This site asks an antibody to solve several chemical problems at once. Its loops expose backbone groups that need hydrogen-bond partners, its hydrophobic side chains lie among charged ones, and its aspartates and arginines call for opposite charges in different places. The target is an RNA polymerase sigma factor 70 region 4 type 2 domain-containing protein from an Oscillospiraceae bacterium.

Target sequence: MKHNIDLPNSEIERRINEQIHSERNRRILKMRLVDGMTYERIAEAVEMSPRYIRSLIRKLSNILNIA

Starting antibody Fv: VH: QVQLQQSGPELVRPGASVKMSCKASGYTFTDYIIHWVKQRPGQALEWIGMINPGYDYRTLNQKFRGKATLNVDKSSNTAYMQLSSLTSEDSAVYYCARARRVSFYWGQGTTLTVSS VL: DIQMTQSPASLSASVGETVTITCRASENIDNYLTWYQQKQGKSPQLLVYNAANLGEGVPSRFSGSGSGTQFSLKINSLQPEDFGGYFCQHSFKDPQTFGGGTKLEVK

Computed backbone of the complex, before any changes:
């Protein structure tokens, strides 16, 4: 099993595409987990609060087993 | 085995520019992010910025805007950092690191000395 | 920017002792706190990530704890190879920032 805190871009993207069905949530996750954008920049781009974005990403990252 | 090999030490004059390199091996270069970090003796380390070679994404610490420029060459698996308008405050060891939020692999560092 | 205040700046201890190093963040960083070890003249090496998770191959005498704004690194039963530099880093938001470091010296 690959180390869940040091996964390659390709594996993270694979897990998102396979397990996350909401296109909005896929976009948010890729911005954070693949591109490396900050919560604040993501929140601005999708017009949501940074607090909500951080909570959402934490929840979905746990589901994907991505630290 | 993952390795980040940095370019050798640099001795330069104030006002000049320098370009240092970080050659990656042992993994798919476009699958991970490269961070750059500055270390001066007696001071905390400073995060300069990051570049994601897989997605043409980069960001800099605001303190280094106008000072540092980050680039990659995917054909040679090499990340570059250019520092401009050098002053004695730029004398430091500079590291590249392969990381997401956590830096598991670090280069050996490039020592920059800015001296008249 | 989030300020990371690390203490002590230096610490003398003997082999076999237990020591604790602390980092305080100026605002909440959840558990996005990493500890590194850095020997003189060498690049940093990962010890603890997510505040409490040991890096691969890190001896169990190292442990991290804390969340929010207060964090600690504990080294039980110091070994000769444990002397050197230690620092924390947050990865909660940009810019990432580092603690000022702790030099752990043999008494």
């Amino acid at each position: 099993m690959k180390h869940n805190i040091d996964l390659p871009n390709s594996e993270i993207e694979r897990r998102i595409n396979e397990q996350i069905h909401s296109e909005r949530n896929r976009r948010i996750l890729k911005m954070r987990l693949v591109d490396g954008m900050t919560y604040e920049r993501i929140a601005e781009a999708v017009e949501m609060s940074p607090r909500y974005i951080r909570s959402l990403i934490r929840k979905l990252s746990n589901i994907l087993n991505i630290a | 085995q993952v390795q980040l090999q940095q370019s050798g030490p640099e001795l330069v004059r104030p006002g000049a520019s320098v370009k240092m390199s970080c050659k990656a091996s042992g993994y798919t270069f476009t699958d991970y992010i490269i961070h750059w970090v500055k270390q001066r003796p007696g001071q905390a380390l400073e995060w300069i910025g990051m570049i994601n070679p897989g997605y043409d994404y980069r960001t800099l610490n605001q303190k280094f805007r106008g000072k540092a420029t980050l680039n990659v060459d995917k054909s040679s698996n090499t990340a570059y950092m250019q520092l401009s308008s050098l002053t004695s405050e730029d004398s430091a060891v500079y590291y590249c690191a392969r990381a997401r939020r956590v830096s598991f692999y670090w280069g050996q560092g490039t020592t920059l000395t800015v001296s008249s | 920017d989030i300020q990371m205040t690390q203490s002590p700046a230096s610490l003398s201890a003997s082999v076999g002792e237990t020591v604790t190093i602390t980092c305080r963040a100026s605002e909440n960083i959840d558990n996005y706190l990493t500890w590194y070890q850095q020997k003189q003249g060498k690049s940093p090496q990962l010890l603890v990530y997510n505040a409490a998770n040991l890096g691969e191959g890190v001896p169990s005498r190292f442990s991290g704890s804390g969340s929010g704004t207060q964090f600690s690194l504990k080294i039980n039963s110091l070994q000769p190879e444990d002397f050197g530099g230690y620092f924390c880093q947050h990865s909660f938001k940009d810019p990432q920032t580092f603690g000022g470091g702790t030099k752990l010296e043999v008494k």

Every structure and binding outcome here is a computational prediction, not a measurement. Antibody residues carry H: or L: for the heavy or light chain, target residues have no prefix, and numbering is sequential along each chain. Each design is built on, and compared with, the best so far, called the parent.

## Design 1: L:N31D

L:N31, in CDR-L1, has no stable contact with the target. L:N31D is predicted to be neutral for binding, so the parent stays. The aspartate forms a salt bridge with R58, but neighboring L:D30 loses its bridge to R54, and these effects may cancel.

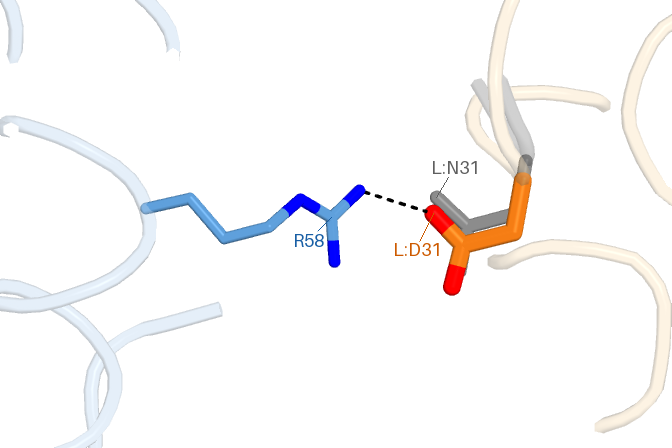
L:N31D near R58, with the old side chain gray, the new one orange and target residues blue. Dashes in these pictures mark polar contacts in a single prediction; the text follows the consensus of the predictions, so the two can differ.

## Design 2: H:D31N, H:Y32R, H:Y57F, H:Y105R

In CDR-H1, H:D31 hydrogen-bonds to N9 and S10, and H:Y32 lies along D6, L7 and P8. H:Y57 touches D35 and M37 and hydrogen-bonds to R41, while H:Y105 grazes D6. Here is the computed call for these changes: binding is sharply down. No reliable pose emerges, so damage to the CDR-H1 contacts is only one possible cause.

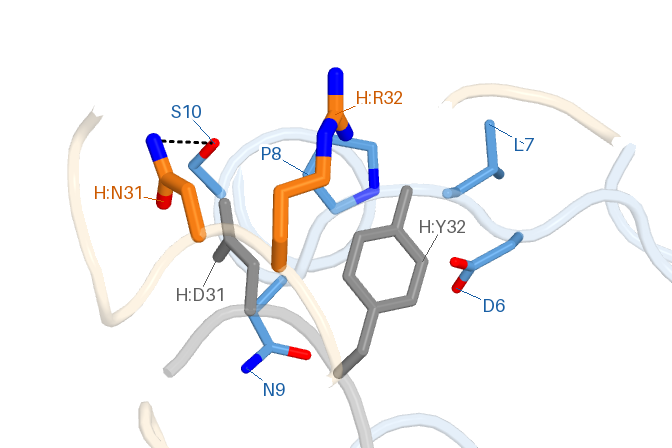
H:D31N and H:Y32R beside target residues D6 to S10.

## Design 3: H:Y57F, H:R100I, H:R101Q, H:V102A

H:Y57 bonds to R41 from CDR-H2. In CDR-H3, H:R100 bonds to N9 and the L7 backbone, H:R101 bonds to the A67 backbone, and H:V102 touches I5. This variant is expected to lose much of its affinity. It cannot be placed with confidence, perhaps because isoleucine and phenylalanine cannot supply the old side-chain hydrogen bonds.

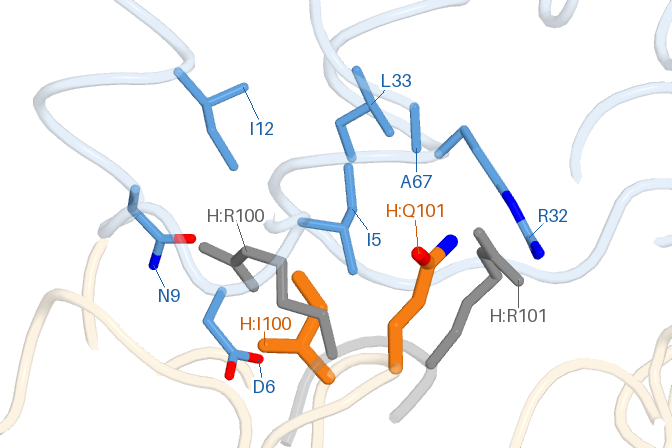
H:R100I and H:R101Q with target residues including N9, I12 and A67.

## Design 4: H:Y55K, H:R101F

H:Y55, in CDR-H2, rests against N9 and V34 and hydrogen-bonds to E13, while H:R101 reaches the A67 backbone. The pair of changes is predicted to be favorable for binding, and this becomes the parent. H:K55 forms a salt bridge with E13, and H:F101 lies against R32, L33 and G36. Charge pairing, added packing or both may outweigh hydrogen bonds lost at L7 and N9.

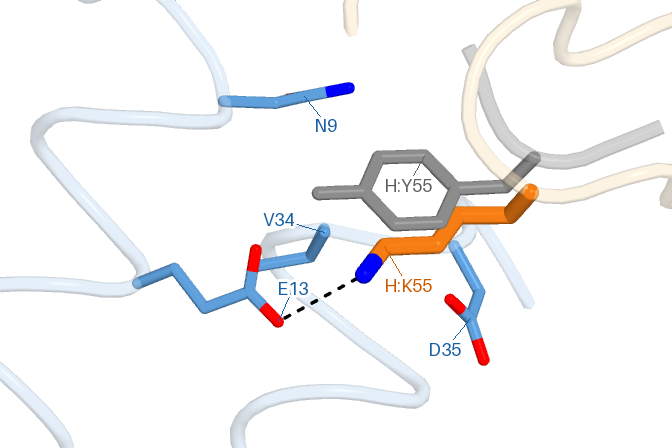
H:Y55K with target residues N9, E13, V34 and D35.

## Design 5: H:N52D, H:R100L, L:S91L, L:D94N

H:N52 bonds to the V34 and D35 backbone, and H:R100 to N9 and the L33 backbone. In CDR-L3, L:S91 brushes R32 and L:D94 pairs with R41. The modelled call here is that binding is far down. The pose is uncertain, but an added acid near D35 and the removal of polar partners for N9 and R41 are plausible costs.

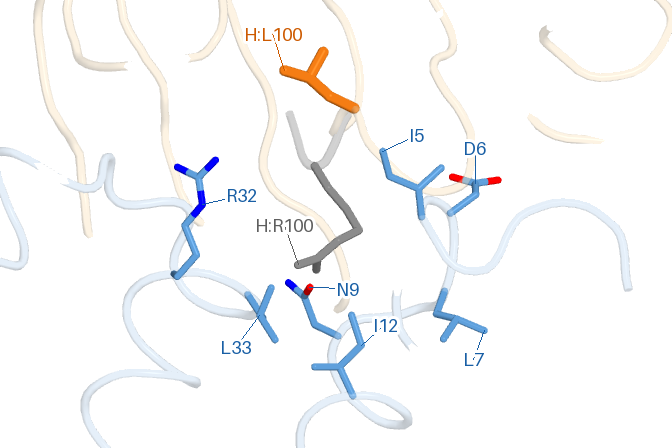
H:R100L laid onto the parent's pose, near target residues including N9, I12 and L33.

## Design 6: H:Y32M, H:I33V, L:Y32A, L:E56D

H:Y32 covers D6 to P8, H:I33 skims V34 to G36, L:Y32 packs and hydrogen-bonds with Y39, and L:E56 touches K2. The variant is predicted to lose a great deal of affinity. H:M32 meets N9 instead, H:V33 touches D35, L:A32 keeps only the packing with Y39, and L:D56 grazes I5 and D6. Removing the tyrosines may loosen the wider fit, since H:N52 also loses its bonds to the target backbone.

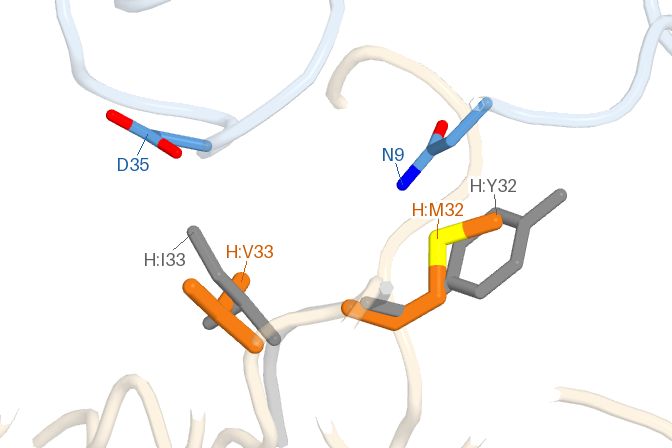
H:Y32M and H:I33V near N9 and D35, with the parent laid onto the new pose.

## Design 7: H:D31R, H:Y32K

H:D31 and H:Y32 together hold the stretch from D6 to S10. These changes are computed to be strongly unfavorable for binding, and give no dependable pose. N9 and S10 begin a helix, where exposed backbone amides generally suit an acid, so positive charge may be a poor match here.

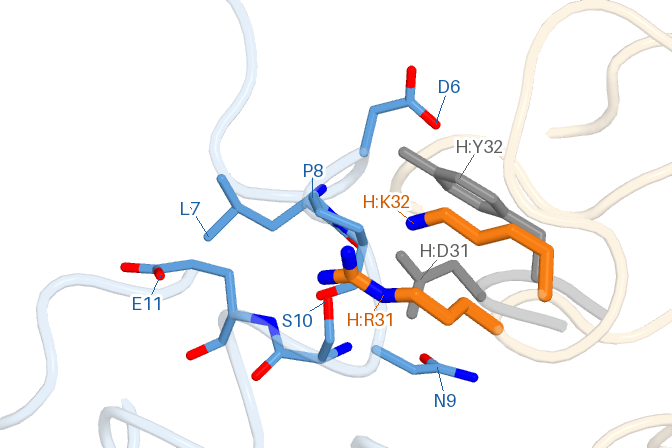
H:D31R and H:Y32K laid onto the parent's pose, beside target residues D6 to E11.

## Design 8: H:D31E, L:D94E

Both changes lengthen an acid: H:D31 contacts P8, N9 and S10, and L:D94 pairs with R41. Here is the predicted call: binding is up, and both changes carry forward. H:E31 hydrogen-bonds to the backbone of N9 as well as S10, while L:E94 bridges to R32 and touches T38. Longer reach probably helps, though either position could be responsible.

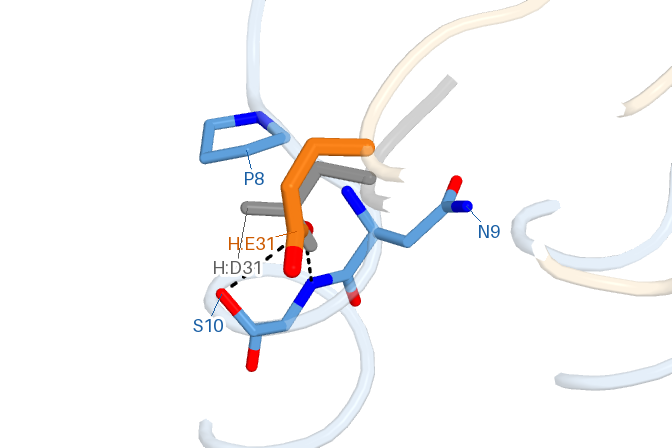
H:D31E with target residues P8, N9 and S10.

## Design 9: H:T59I, H:V102A, L:N31L, L:Y49W

H:V102 and framework residue L:Y49 both press against I5. H:T59 only skims G36 and T38, as L:N31 does R58. This variant is expected to lose affinity. L:W49 reaches I5 and A67, but H:A102 scarcely meets I5, and H:I59 and L:L31 remain marginal. Thinner packing from CDR-H3, where H:F104 also leaves D6, may explain the decline.

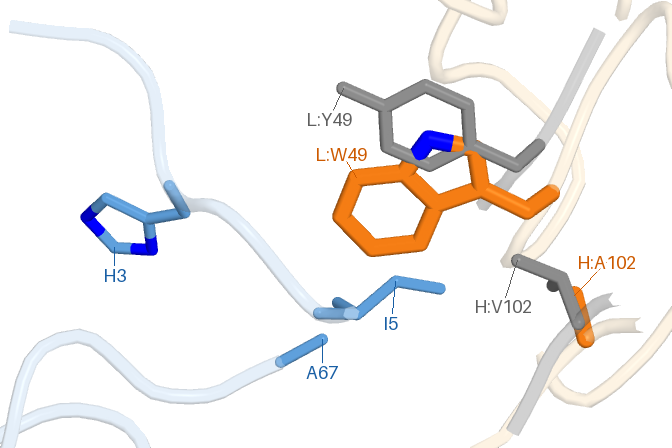
L:Y49W and H:V102A with target residues H3, I5 and A67.

## Design 10: H:R98V

H:R98, at the base of CDR-H3, forms a salt bridge with D6. H:R98V is predicted to be highly unfavorable for binding. This change alone leaves the complex without a trustworthy pose. Valine is short and uncharged, which suggests that the bridge to D6 anchors the interface.

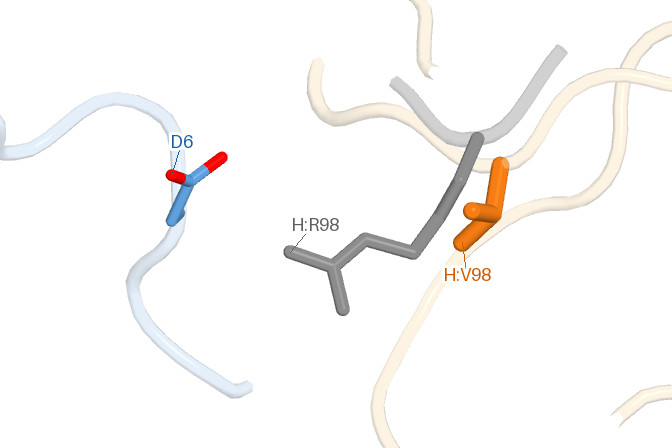
H:R98V beside target residue D6.

## Design 11: H:Y32R, H:F101I

H:Y32 lies over D6, L7 and P8, and in this parent H:F101 touches I5 and L33. The computed call for the pair is that binding is down. H:R32 gains a salt bridge to D6 but leaves L7, and H:I101 merely grazes A67. The new charge pair apparently does not repay the loss of aromatic packing at one or both positions.

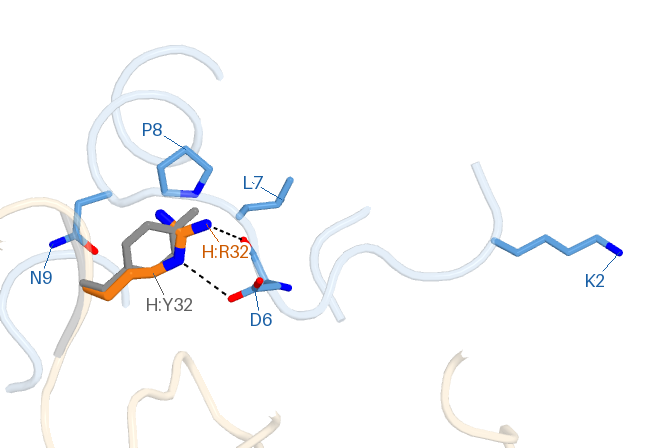
H:Y32R with target residues K2 and D6 to N9.

## Design 12: H:Y32V, H:Y57E, H:V102L, L:D30Q

H:Y32 covers D6 to P8, H:Y57 rests on G36 and M37, H:V102 touches I5, and L:D30 pairs with R58. The variant is modelled as losing affinity steeply. With no credible pose, the cause is unresolved, although the changes remove both aromatic surface and a charge partner for R58.

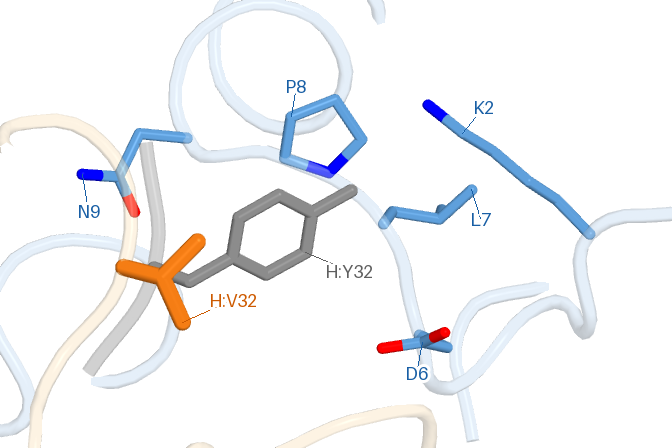
H:Y32V laid onto the parent's pose, near K2 and D6 to N9.

## Design 13: H:R100K

H:R100 hydrogen-bonds to N9 and the backbone of L7, L33 and V34, and leans on I12. H:R100K is predicted to be unfavorable for binding. Lysine keeps only the bond to N9. Because the charge is unchanged, the likely requirement is arginine's broad guanidinium group, which can donate hydrogen bonds in several directions.

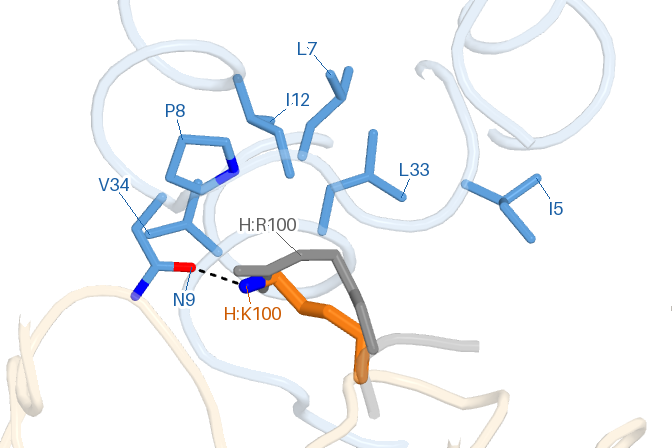
H:R100K with target residues including L7, N9, I12, L33 and V34.

## Design 14: H:I33F

H:I33, in CDR-H1, hardly reaches V34, D35 and G36. Here is the modelled call for H:I33F: binding is up, making this the parent. The ring sits against that same stretch, probably filling space that isoleucine leaves open. Nearby, H:T59 gains contact with T38, and H:K55 trades E13 for D35.

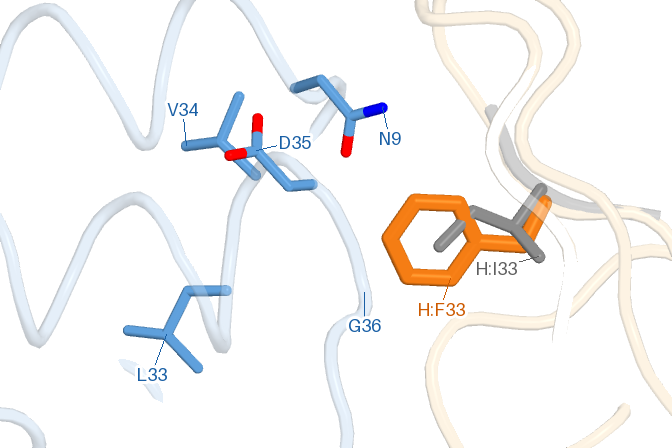
H:I33F with target residues N9 and L33 to G36.

## Design 15: H:K55R, L:N50Q

H:K55 pairs with D35, and L:N50, in CDR-L2, lightly touches I5 and A67. The variant is expected to keep about the affinity of the parent, which stays. H:R55 preserves the bridge and L:Q50 settles against I5 and A67. Either base seems to suit D35, and the added packing brings no evident benefit.

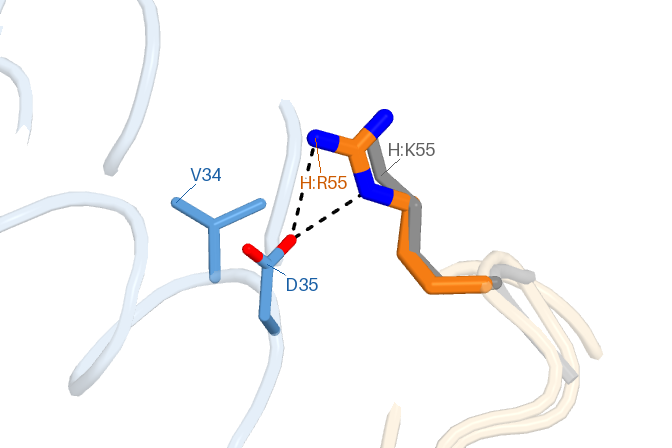
H:K55R with target residues V34 and D35.

## Design 16: H:F33A, H:F101R

H:F33 covers V34 to G36, whereas H:F101 has no persistent contact in this parent. These changes are computed to be very unfavorable for binding. H:A33 loses touch with the target, H:R101 bonds to the I5 and I66 backbone, and the pose shifts, breaking the bridge from H:R98 to D6. Either the missing ring or the arginine's new bonds could drive that shift.

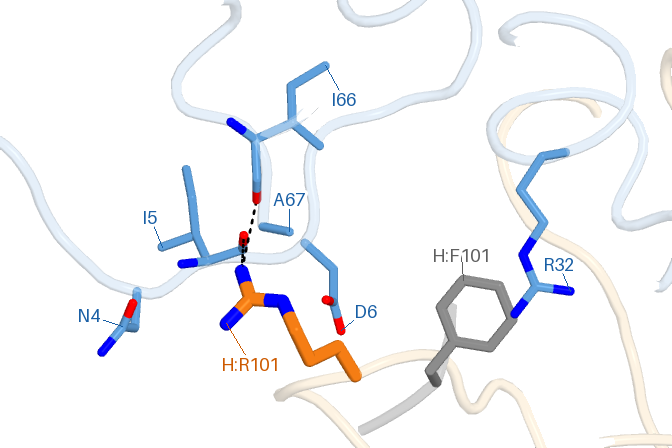
H:F101R with target residues including I5, D6 and I66.

## Design 17: H:Y57I

H:Y57 rests on G36 and M37. The predicted call for H:Y57I is that binding is flat, so the parent is retained. Isoleucine packs against D35 instead, as does H:N52, which looks like an even exchange of contacts.

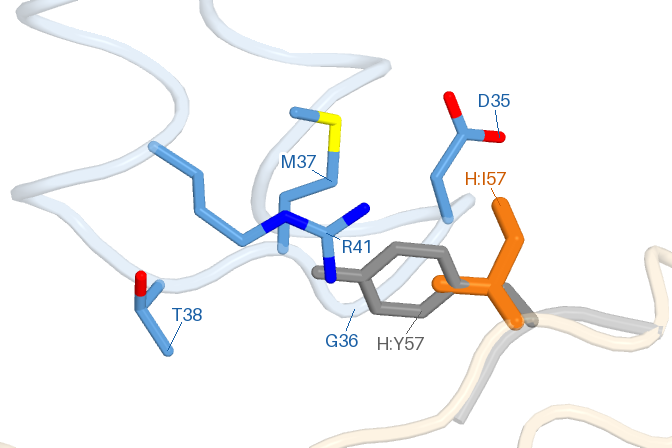
H:Y57I with target residues D35 to T38 and R41.

## Design 18: H:Y57I, H:A99G, H:F104I, L:N31D

H:Y57 touches G36 and M37, H:A99 has no regular partner, H:F104 meets target residues H3, I5 and D6, and L:N31 grazes R58. This variant is predicted to gain affinity, and all its changes are kept. H:I57 meets D35, H:I104 retains I5 and D6, and H:G99 stays out of contact. L:D31 bridges to R58, which also gains a hydrogen bond from L:Y32.

H:Y57I and L:N31D each appear neutral alone, the latter on the starting design. The gain may therefore come from the CDR-H3 changes or from the combination; the contacts do not settle which.

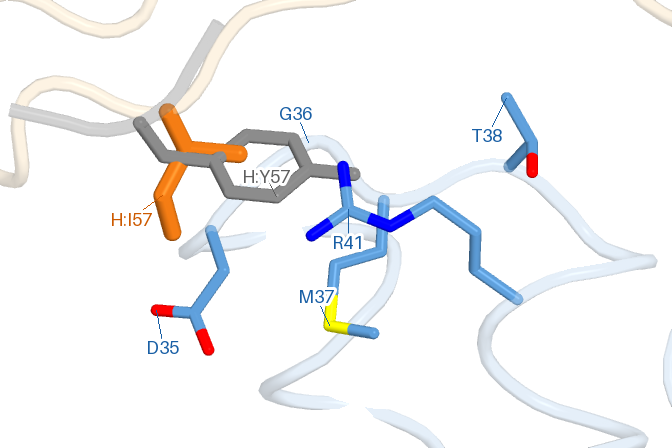
H:Y57I in this combination, with target residues D35 to T38 and R41.

## What the predictions favor

Design 18 is the best overall, with a confidently modelled interface and far better predicted binding than the start. It carries H:D31E, H:I33F, H:Y55K, H:Y57I, H:A99G, H:R101F, H:F104I, L:N31D and L:D94E.

Final antibody Fv: VH: QVQLQQSGPELVRPGASVKMSCKASGYTFTEYFIHWVKQRPGQALEWIGMINPGKDIRTLNQKFRGKATLNVDKSSNTAYMQLSSLTSEDSAVYYCARGRFVSIYWGQGTTLTVSS VL: DIQMTQSPASLSASVGETVTITCRASENIDDYLTWYQQKQGKSPQLLVYNAANLGEGVPSRFSGSGSGTQFSLKINSLQPEDFGGYFCQHSFKEPQTFGGGTKLEVK

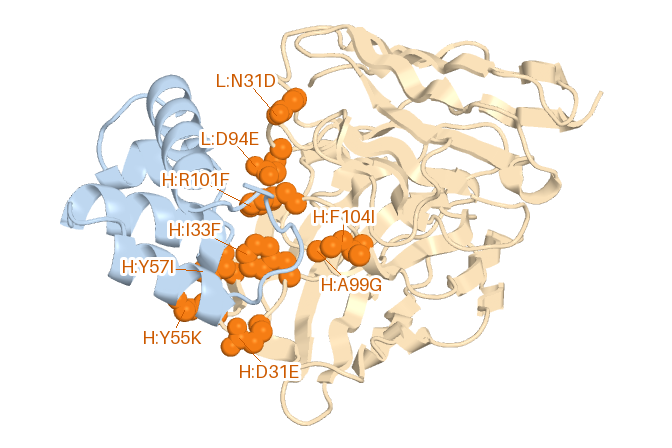
The final complex, with the target pale blue, the antibody pale orange and side chains that differ from the start as orange spheres.

The clearest preferences come from single changes. The predictions favor H:R98 to pair with D6, H:R100 to bond with N9 and nearby target backbone, and the aromatic ring of H:F33 to cover V34 to G36.

Grouped changes give more tentative guidance. They favor an acid such as H:E31 at the start of the N9 helix, H:Y32 over D6 to P8, and hydrophobic cover for I5. The favored designs also match charge locally, with lysine or arginine at H:55 facing D35, acids at L:30 and L:31 facing R58, and L:E94 facing R32. H:57 accepts tyrosine or isoleucine.

The predictions argue against replacing H:R98 or H:R100, the latter even with lysine. They also disfavor combinations that remove the acid at H:31, replace H:Y32 or shrink the side chain at H:33.